# Side-chain chemistry at the interface of a minibinder and an NTF2 fold immunity protein

A site that mixes aromatic rings, charged side chains and exposed loop backbone sets a binder two competing tasks: it must cover nonpolar surface, yet supply partners for the polar groups it shields from water. Here the site belongs to a bacterial NTF2 fold immunity protein domain-containing protein, and the binder is a 72-residue minibinder. All structures and binding effects described are predicted by computation, and none is measured experimentally.

Target sequence: MEAVRIVMQDTPEKFQPLAEALVPPLVELLRQRNELEREICTRSLKLREEQAAAGISPHQSTPAEESLWEEYRRRYLELVAPRCTEKPLRWGAARSFGKPAKYDYLFGAPEPTVYFTMKSAKKALVSTENPISYSYRYRFILRPFGDEWKIDGAECAFGGQEAWGVEHTI

Starting binder sequence: MVREIIEFHKEKIKYPDPDEYLKHKFGFLLRFLKSQGATKEDARELVLFIAEHFDDPRIARRARRILEKVFR

Folding the sequences together gives this model.
């Protein structure tokens, strides 16, 4: 398992232990979600190839494709739901997969790096960068609930912009 | 740069759920293109691609509405 570098951003050094506690579990969740997407995409492409060889129209919905989507949704929620508040779950499971996968820009980077920012005593951001200015980058909002910090939201922006919008899934 | 953005996102569009994409991503992409100097005609190329790729009049109409909203 490759380590991701943590950089403190606009954040006093006293929060270093919190960053070291919060970031690794989040990064591992993102890695697992990203690998799930890659697996499902590979299986979907193989299924579509087999269906085309059997003369099935690419516009035709098949039971095998429906089953693959149901599996993707279930596995996504098993990974993501325990780590989130209700907010990032309101839209349900991930509803897309592709190449590159959502977090390939992070885990495929030569030196994968995330940036940790304390916005207040009860709100942390974990941000990423994307060198491709017209591709998405993401950041994650973490908040405490009892003894546990959870993902309370996500945001997206293009790599070259500071204009953050709401990201509805993890 | 505008051409590169358009071609990159045509590839991304091929895989997403069209309803989710139009609801959450397409408007965001069009505003980005506009900020990069794209004309309405540049962006119309994406609407035409969506219309052809998904082959669904409902999706095509929605994509056109978003285009008109962003490039008013």

Each mutant is made from the running best, initially the starting binder, and compared with it. Substitutions always refer to the binder.

## F8I

Phe8, in the binder's first helix, rests against the target's Tyr134 and Ser135. With isoleucine there, predicted binding is reduced, and no reliable pose emerges. A short, branched side chain probably cannot cover this surface as a flat ring does.

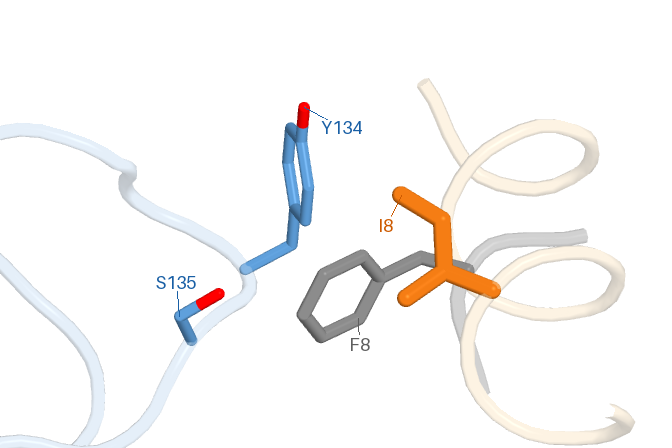
F8I beside the target's Tyr134 and Ser135, with the old side chain in gray, the new one in orange and target residues in blue. Only one of the repeated predictions is pictured each time, with dashes for its possible hydrogen bonds; the discussion ignores those that don't recur across predictions.

## D17P

Asp17, in a binder loop, forms a salt bridge with the target's Arg95. Proline leaves predicted binding essentially unchanged, and is not kept. Pro17 touches the target's Trp69 instead, while the binder's Phe28 and Leu29 each lose a contact. A stiffer loop may offset the missing charge pair.

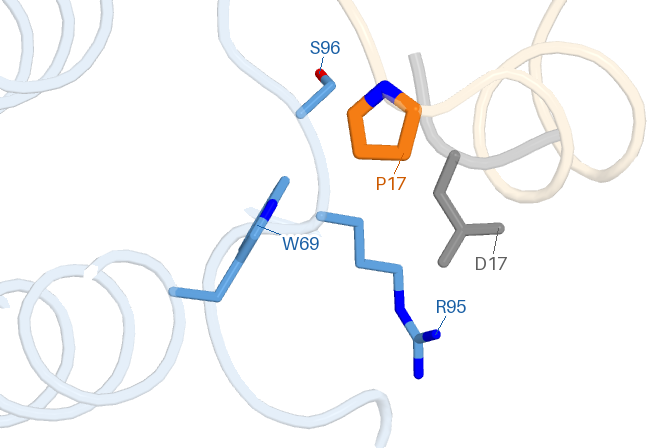
D17P with the target's Trp69, Arg95 and Ser96.

## L29I/F32H

In the binder's second helix, Leu29 and Phe32 both contact the target's Phe158, and Phe32 also reaches Tyr134 and Gln161. The double mutant is predicted to bind more weakly and has no dependable pose. Either branching near the backbone or a polar ring could disturb this largely hydrophobic cluster.

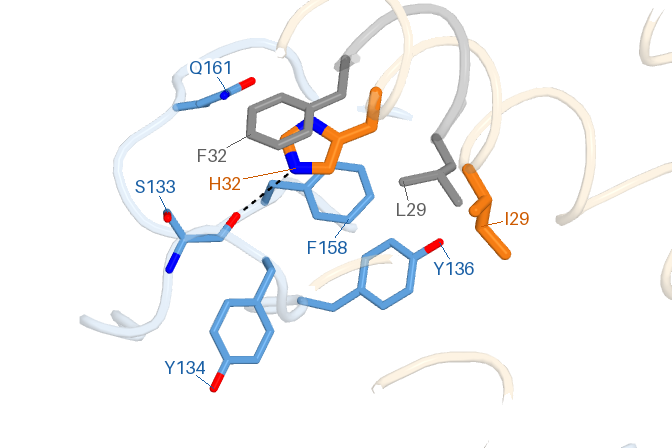
L29I/F32H near the target's Tyr134, Phe158 and Gln161.

## K23R

The binder's Lys23 lies against the target's Trp91. Arginine is expected to help, and this mutant becomes the running best. Arg23 keeps the contact despite nearing the like-charged target Arg95, and the binder's Asp55 now touches the target's His59. The flat guanidinium group may suit the indole ring better than an amine does.

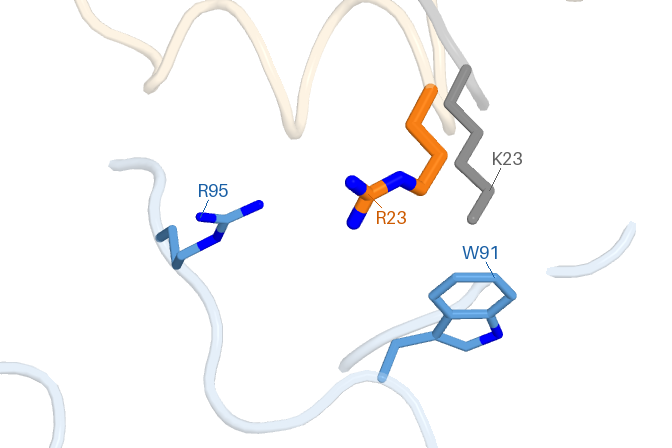
K23R with the target's Trp91 and Arg95.

## H24R

The binder's neighbouring His24 touches the target's Trp91 and His168. Here arginine reduces predicted binding. It retains both partners, but the binder's His9 and Phe28 lose contact with the target's Tyr136 and Cys156, respectively. The longer side chain may nudge the binder away from the target's strands.

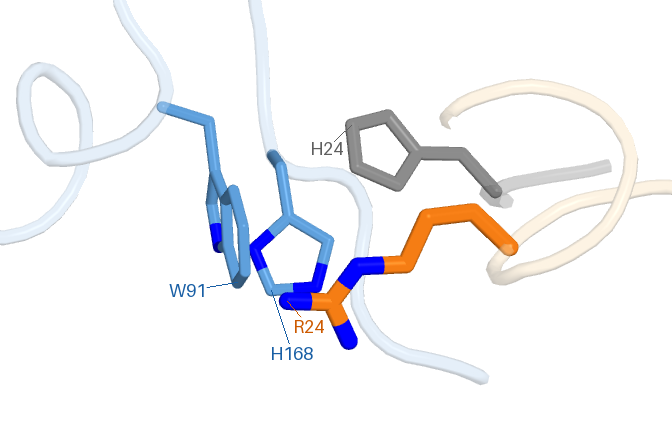
H24R with the target's Trp91 and His168.

## E4I/K25S

The binder's Glu4 leans on the target's Tyr134, while Lys25 forms a salt bridge with the target's Glu167. Replacing both is expected to hurt severely, and the complex cannot be modelled with confidence. Serine lacks the charge and reach for that bridge, a plausible cause, although Ile4 may contribute.

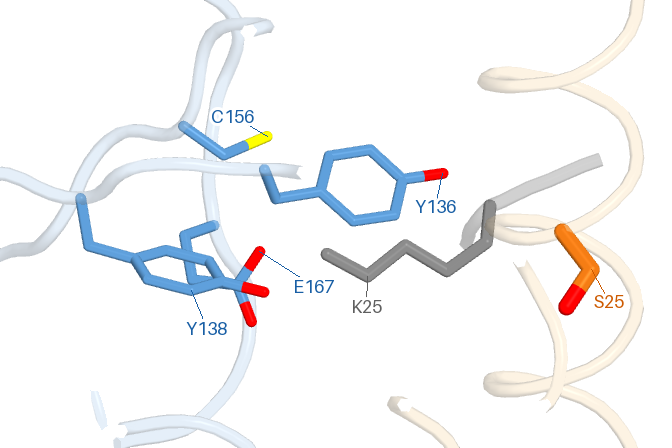
K25S, laid onto the earlier design's pose, with the target's Tyr136 and Glu167.

## E4A/F28Y

Glu4 changes again, now with the binder's Phe28, which sits on the target's Tyr136, Cys156 and Phe158. Predicted binding is reduced. Ala4 still touches Tyr134, and Tyr28 trades Cys156 for Ala157 and hydrogen-bonds to the target's Gln161, while the binder's His9 loses Tyr136. The hydroxyl may displace the ring, but the two substitutions cannot be separated.

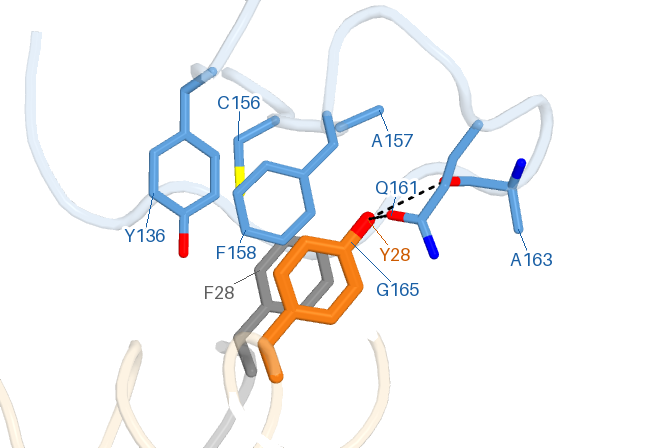
F28Y among the target's Tyr136, Cys156, Ala157, Phe158 and Gln161.

## I5F/F8Y

The binder's Ile5 and Phe8 both meet the target's Tyr134, with Phe8 also on Ser135. This mutant is predicted to bind more tightly, so both substitutions are carried forward. Phe5 extends to the target's Phe158, and Tyr8 adds a contact with Pro100 and a hydrogen bond to Ser135. The binder's Phe32 gives up Tyr134, while its His53 backbone bonds to the target's His59. Broader aromatic coverage and a well-placed hydroxyl may both contribute.

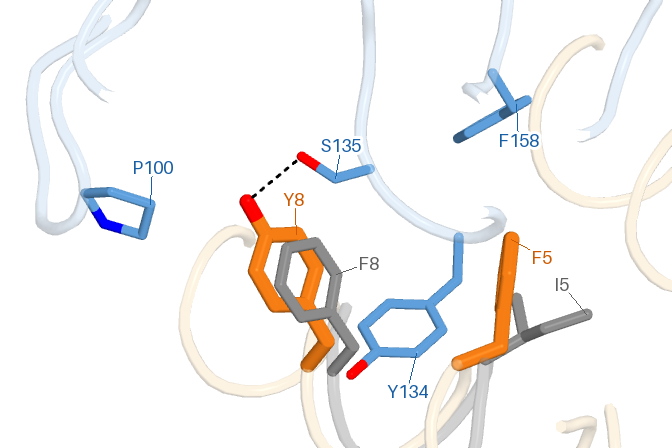
I5F/F8Y with the target's Pro100, Tyr134, Ser135 and Phe158.

## K12Q/P16K

The binder's Lys12 hydrogen-bonds to the backbone of the target's Pro100, and Pro16 only grazes Arg95 and Ser96. Predicted binding is improved, and the pair joins the running best. Gln12 bonds to the target's Lys99 backbone, while Lys16 remains peripheral. The binder's Asp17 and Glu20 gain hydrogen bonds to Ser96, although a few other contacts lapse. Removing proline may let the two loops fit more closely, but Gln12 could matter as much.

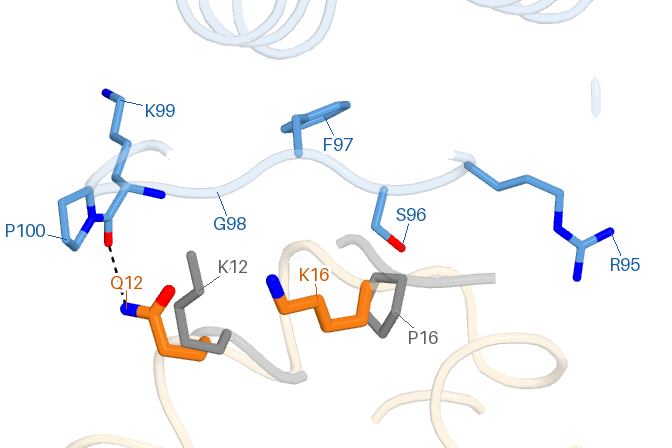
K12Q/P16K along the target's loop from Arg95 to Pro100.

## K16P/F32L

The binder's Lys16 brushes the target's Ser96 and Phe97, and Phe32 contacts Phe158 and Gln161. The mutant is predicted to bind far more weakly, with no credible pose. Restoring proline may undo the loop's fit, or leucine may sit awkwardly against Phe158.

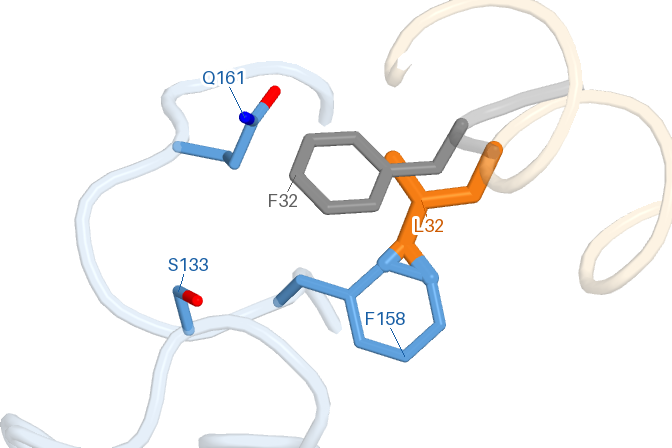
F32L near the target's Ser133, Phe158 and Gln161.

## L29F/D55P

The binder's Leu29 contacts the target's Phe158, whereas Asp55 makes only glancing contact with His59. Predicted binding is sharply reduced, and the binder's placement becomes uncertain. A ring at position 29 may crowd the interface, or proline may distort the binder's backbone.

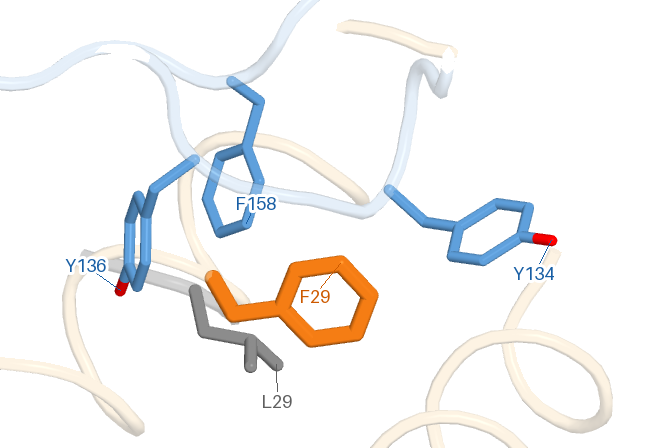
L29F with the target's Tyr134, Tyr136 and Phe158.

## D42E

Asp42, in the binder's third helix, has no persistent contact with the target. Lengthening it to glutamate is expected to hurt greatly. Glu42 also stays clear of the target, yet the binder's Tyr15 loses the target's Phe97, and Asp17 loses its bonds to Arg95 and Ser96. Local contacts do not explain this distant effect.

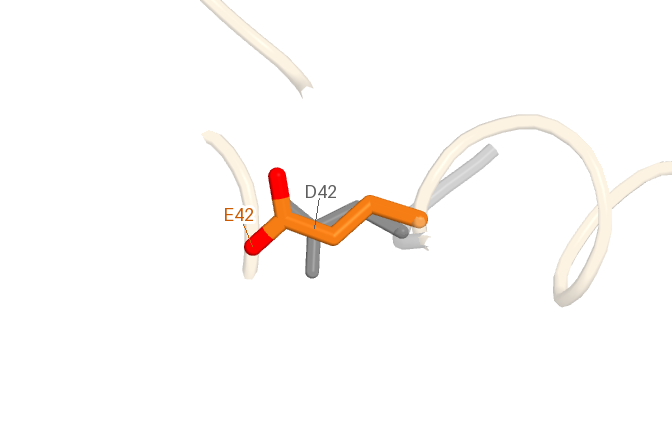
D42E, with no target residue near enough to be drawn.

## E4Q/F32A

The binder's Glu4 rests on the target's Tyr134, and Phe32 on Phe158 and Gln161. Predicted binding is about the same, so the running best stands. Gln4 keeps Tyr134 and Ala32 keeps Phe158, while the binder's Phe28 exchanges the target's Gln161 for Trp164. Neither the charge at position 4 nor the ring at 32 seems essential, so ring loss alone is unlikely to explain the earlier mutants at position 32.

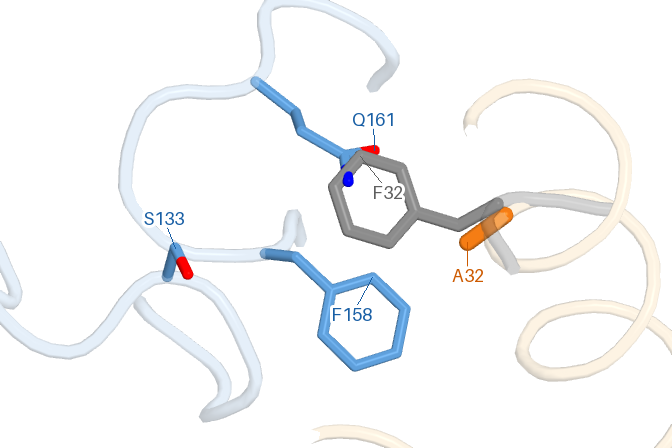
F32A near the target's Ser133, Phe158 and Gln161.

## E20K

The binder's Glu20 lies along the target's Arg95, hydrogen-bonding to its backbone and to Ser96. Reversing the charge greatly reduces predicted binding. Lys20 still touches Arg95 but bonds to the target's Trp91 backbone, and both it and the binder's Asp17 lack the bonds to Ser96. Lysine cannot accept hydrogen bonds as a carboxylate does, and is probably repelled by the arginine.

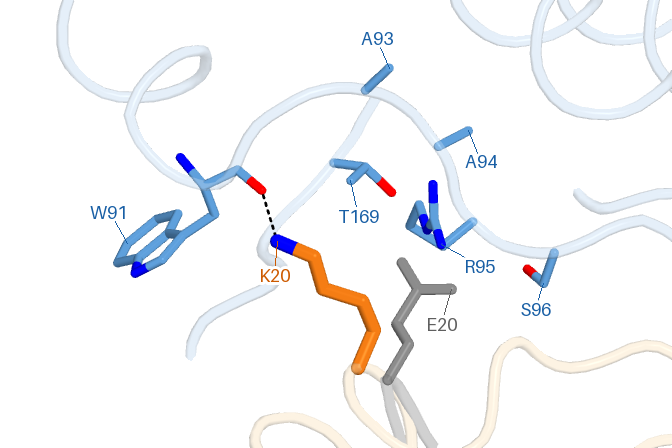
E20K with the target's Trp91, Arg95 and Ser96.

## H53Y

His53, in the binder's third helix, just reaches the target's His59. With tyrosine, predicted binding is improved, and the substitution is retained. Tyr53 only skims the target's Arg48 and His59, but the binder's Lys16 gains a hydrogen bond to the target's Phe97 backbone. The binder's Phe32 also gains Gly160, while Tyr15 loses Gly98. The benefit may be indirect, with the larger ring adjusting how the binder sits.

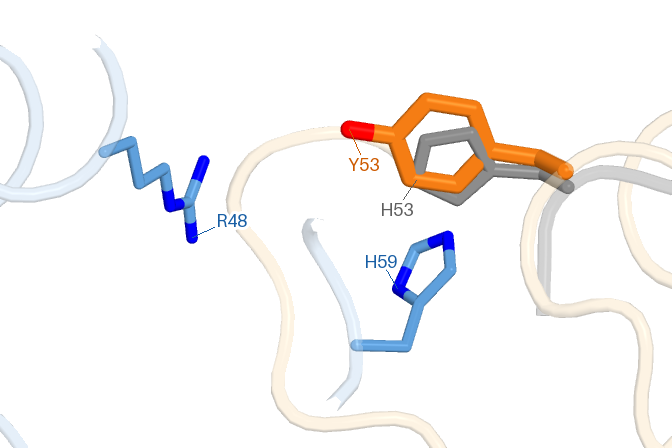
H53Y with the target's Arg48 and His59.

## D17Y

The binder's Asp17 now combines its salt bridge to the target's Arg95 with a backbone hydrogen bond to Ser96. The tyrosine mutant is predicted to bind much more weakly. Tyr17 abandons both for the target's Trp69, and the binder's Tyr15 and Lys16 lose their hold on Phe97. Since proline earlier removed the charge without predicted cost, the likelier cause is a bulky ring disrupting the now closely fitted loop.

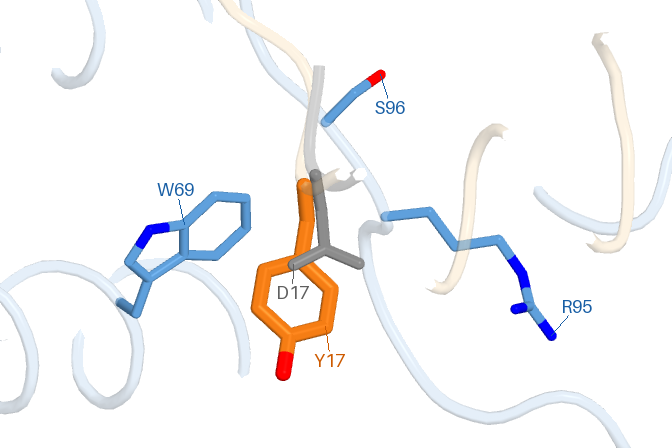
D17Y with the target's Trp69, Arg95 and Ser96.

## Y8N/F28I

The binder's Tyr8 covers the target's Tyr134 and hydrogen-bonds to Ser135, while Phe28 fills a patch formed by Tyr136, Cys156, Ala157, Phe158, Gln161 and Gly165. Together these substitutions are expected to hurt badly, and no trustworthy pose remains. Two well-packed rings vanish at once. F8I suggests that position 8 needs its ring, but the share due to Ile28 is unknown.

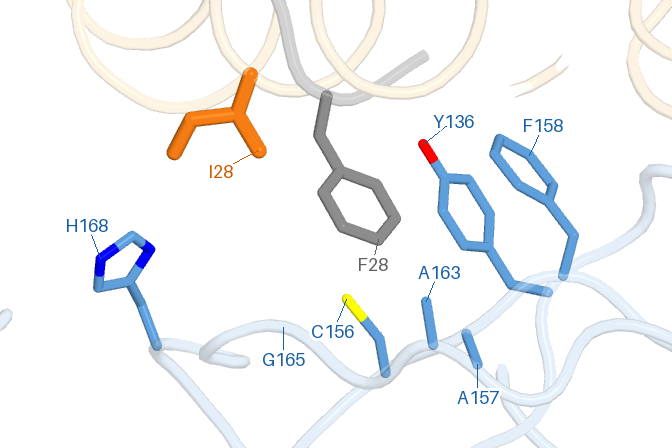
F28I among the target's Tyr136, Cys156, Ala157, Phe158 and Gly165.

## Y53N

The binder's Tyr53 lightly touches the target's Arg48 and His59. Asparagine leaves predicted binding strongly reduced. Asn53 grazes only His59, and despite a few gains elsewhere, the binder's Tyr15, Lys16 and Asp17 lose contacts with the target's Cys41, Phe97 and Ser96, respectively. The preference for tyrosine over histidine over asparagine suggests that ring bulk here helps position the binder's loop.

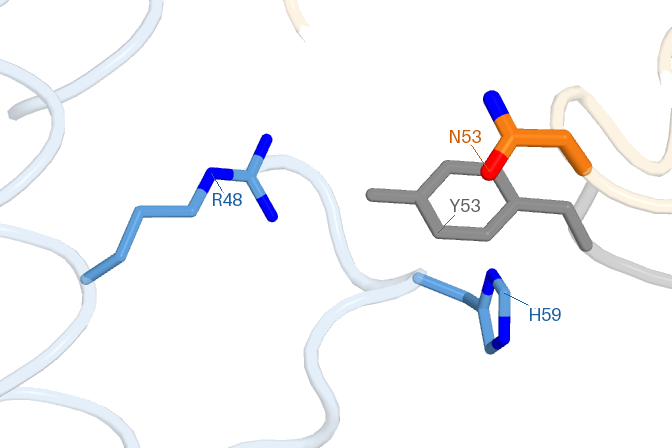
Y53N with the target's Arg48 and His59.

## What the target asks of a binder

The best design overall carries I5F, F8Y, K12Q, P16K, K23R and H53Y. It is predicted to bind far more tightly than the starting binder, through a confidently modelled interface.

Final binder sequence: MVREFIEYHKEQIKYKDPDEYLRHKFGFLLRFLKSQGATKEDARELVLFIAEYFDDPRIARRARRILEKVFR

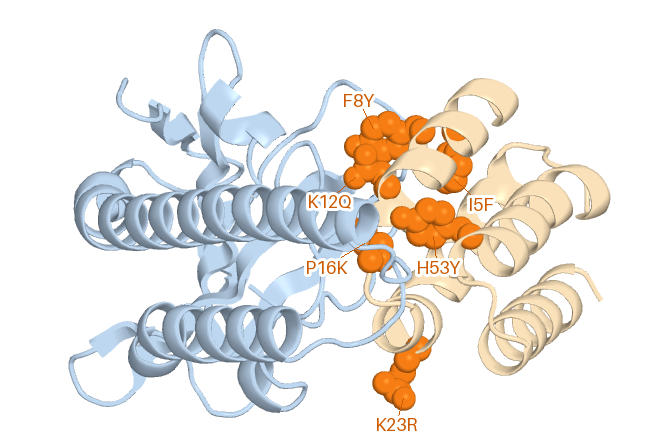
The whole final complex, with the target in pale blue, the binder in pale orange and side chains that differ from the start as orange spheres.

The predictions favor aromatic coverage of the target's Tyr134, Tyr136 and Phe158, supplied by the binder's Phe5, Tyr8 and Phe28 with support from Leu29. Position 8 does best with a ring that can also hydrogen-bond to the target's Ser135. Positions 4 and 32 are more forgiving, accepting glutamine and alanine together.

Along the target's loop from Arg95 to Lys99, the predictions favor polar partners: Gln12 and Lys16 for its backbone, and the acidic Asp17 and, especially, Glu20 beside Arg95 and Ser96. The binder's Tyr15, never varied, adds packing on the target's Cys41, Leu45 and Phe97. Elsewhere the favored binder keeps His24 against the target's Trp91 and His168, and Lys25 opposite Glu167. Arg23 and Tyr53 are preferred despite little direct contact in the final model.

The predictions argue against isoleucine at binder position 8, tyrosine at 17, a positive charge at 20, arginine at 24 and asparagine at 53. Substitutions at 25, 28 and 29 also warrant caution, although they were only tested in pairs. D42E indicates that even a conservative change away from the interface can carry a large predicted cost.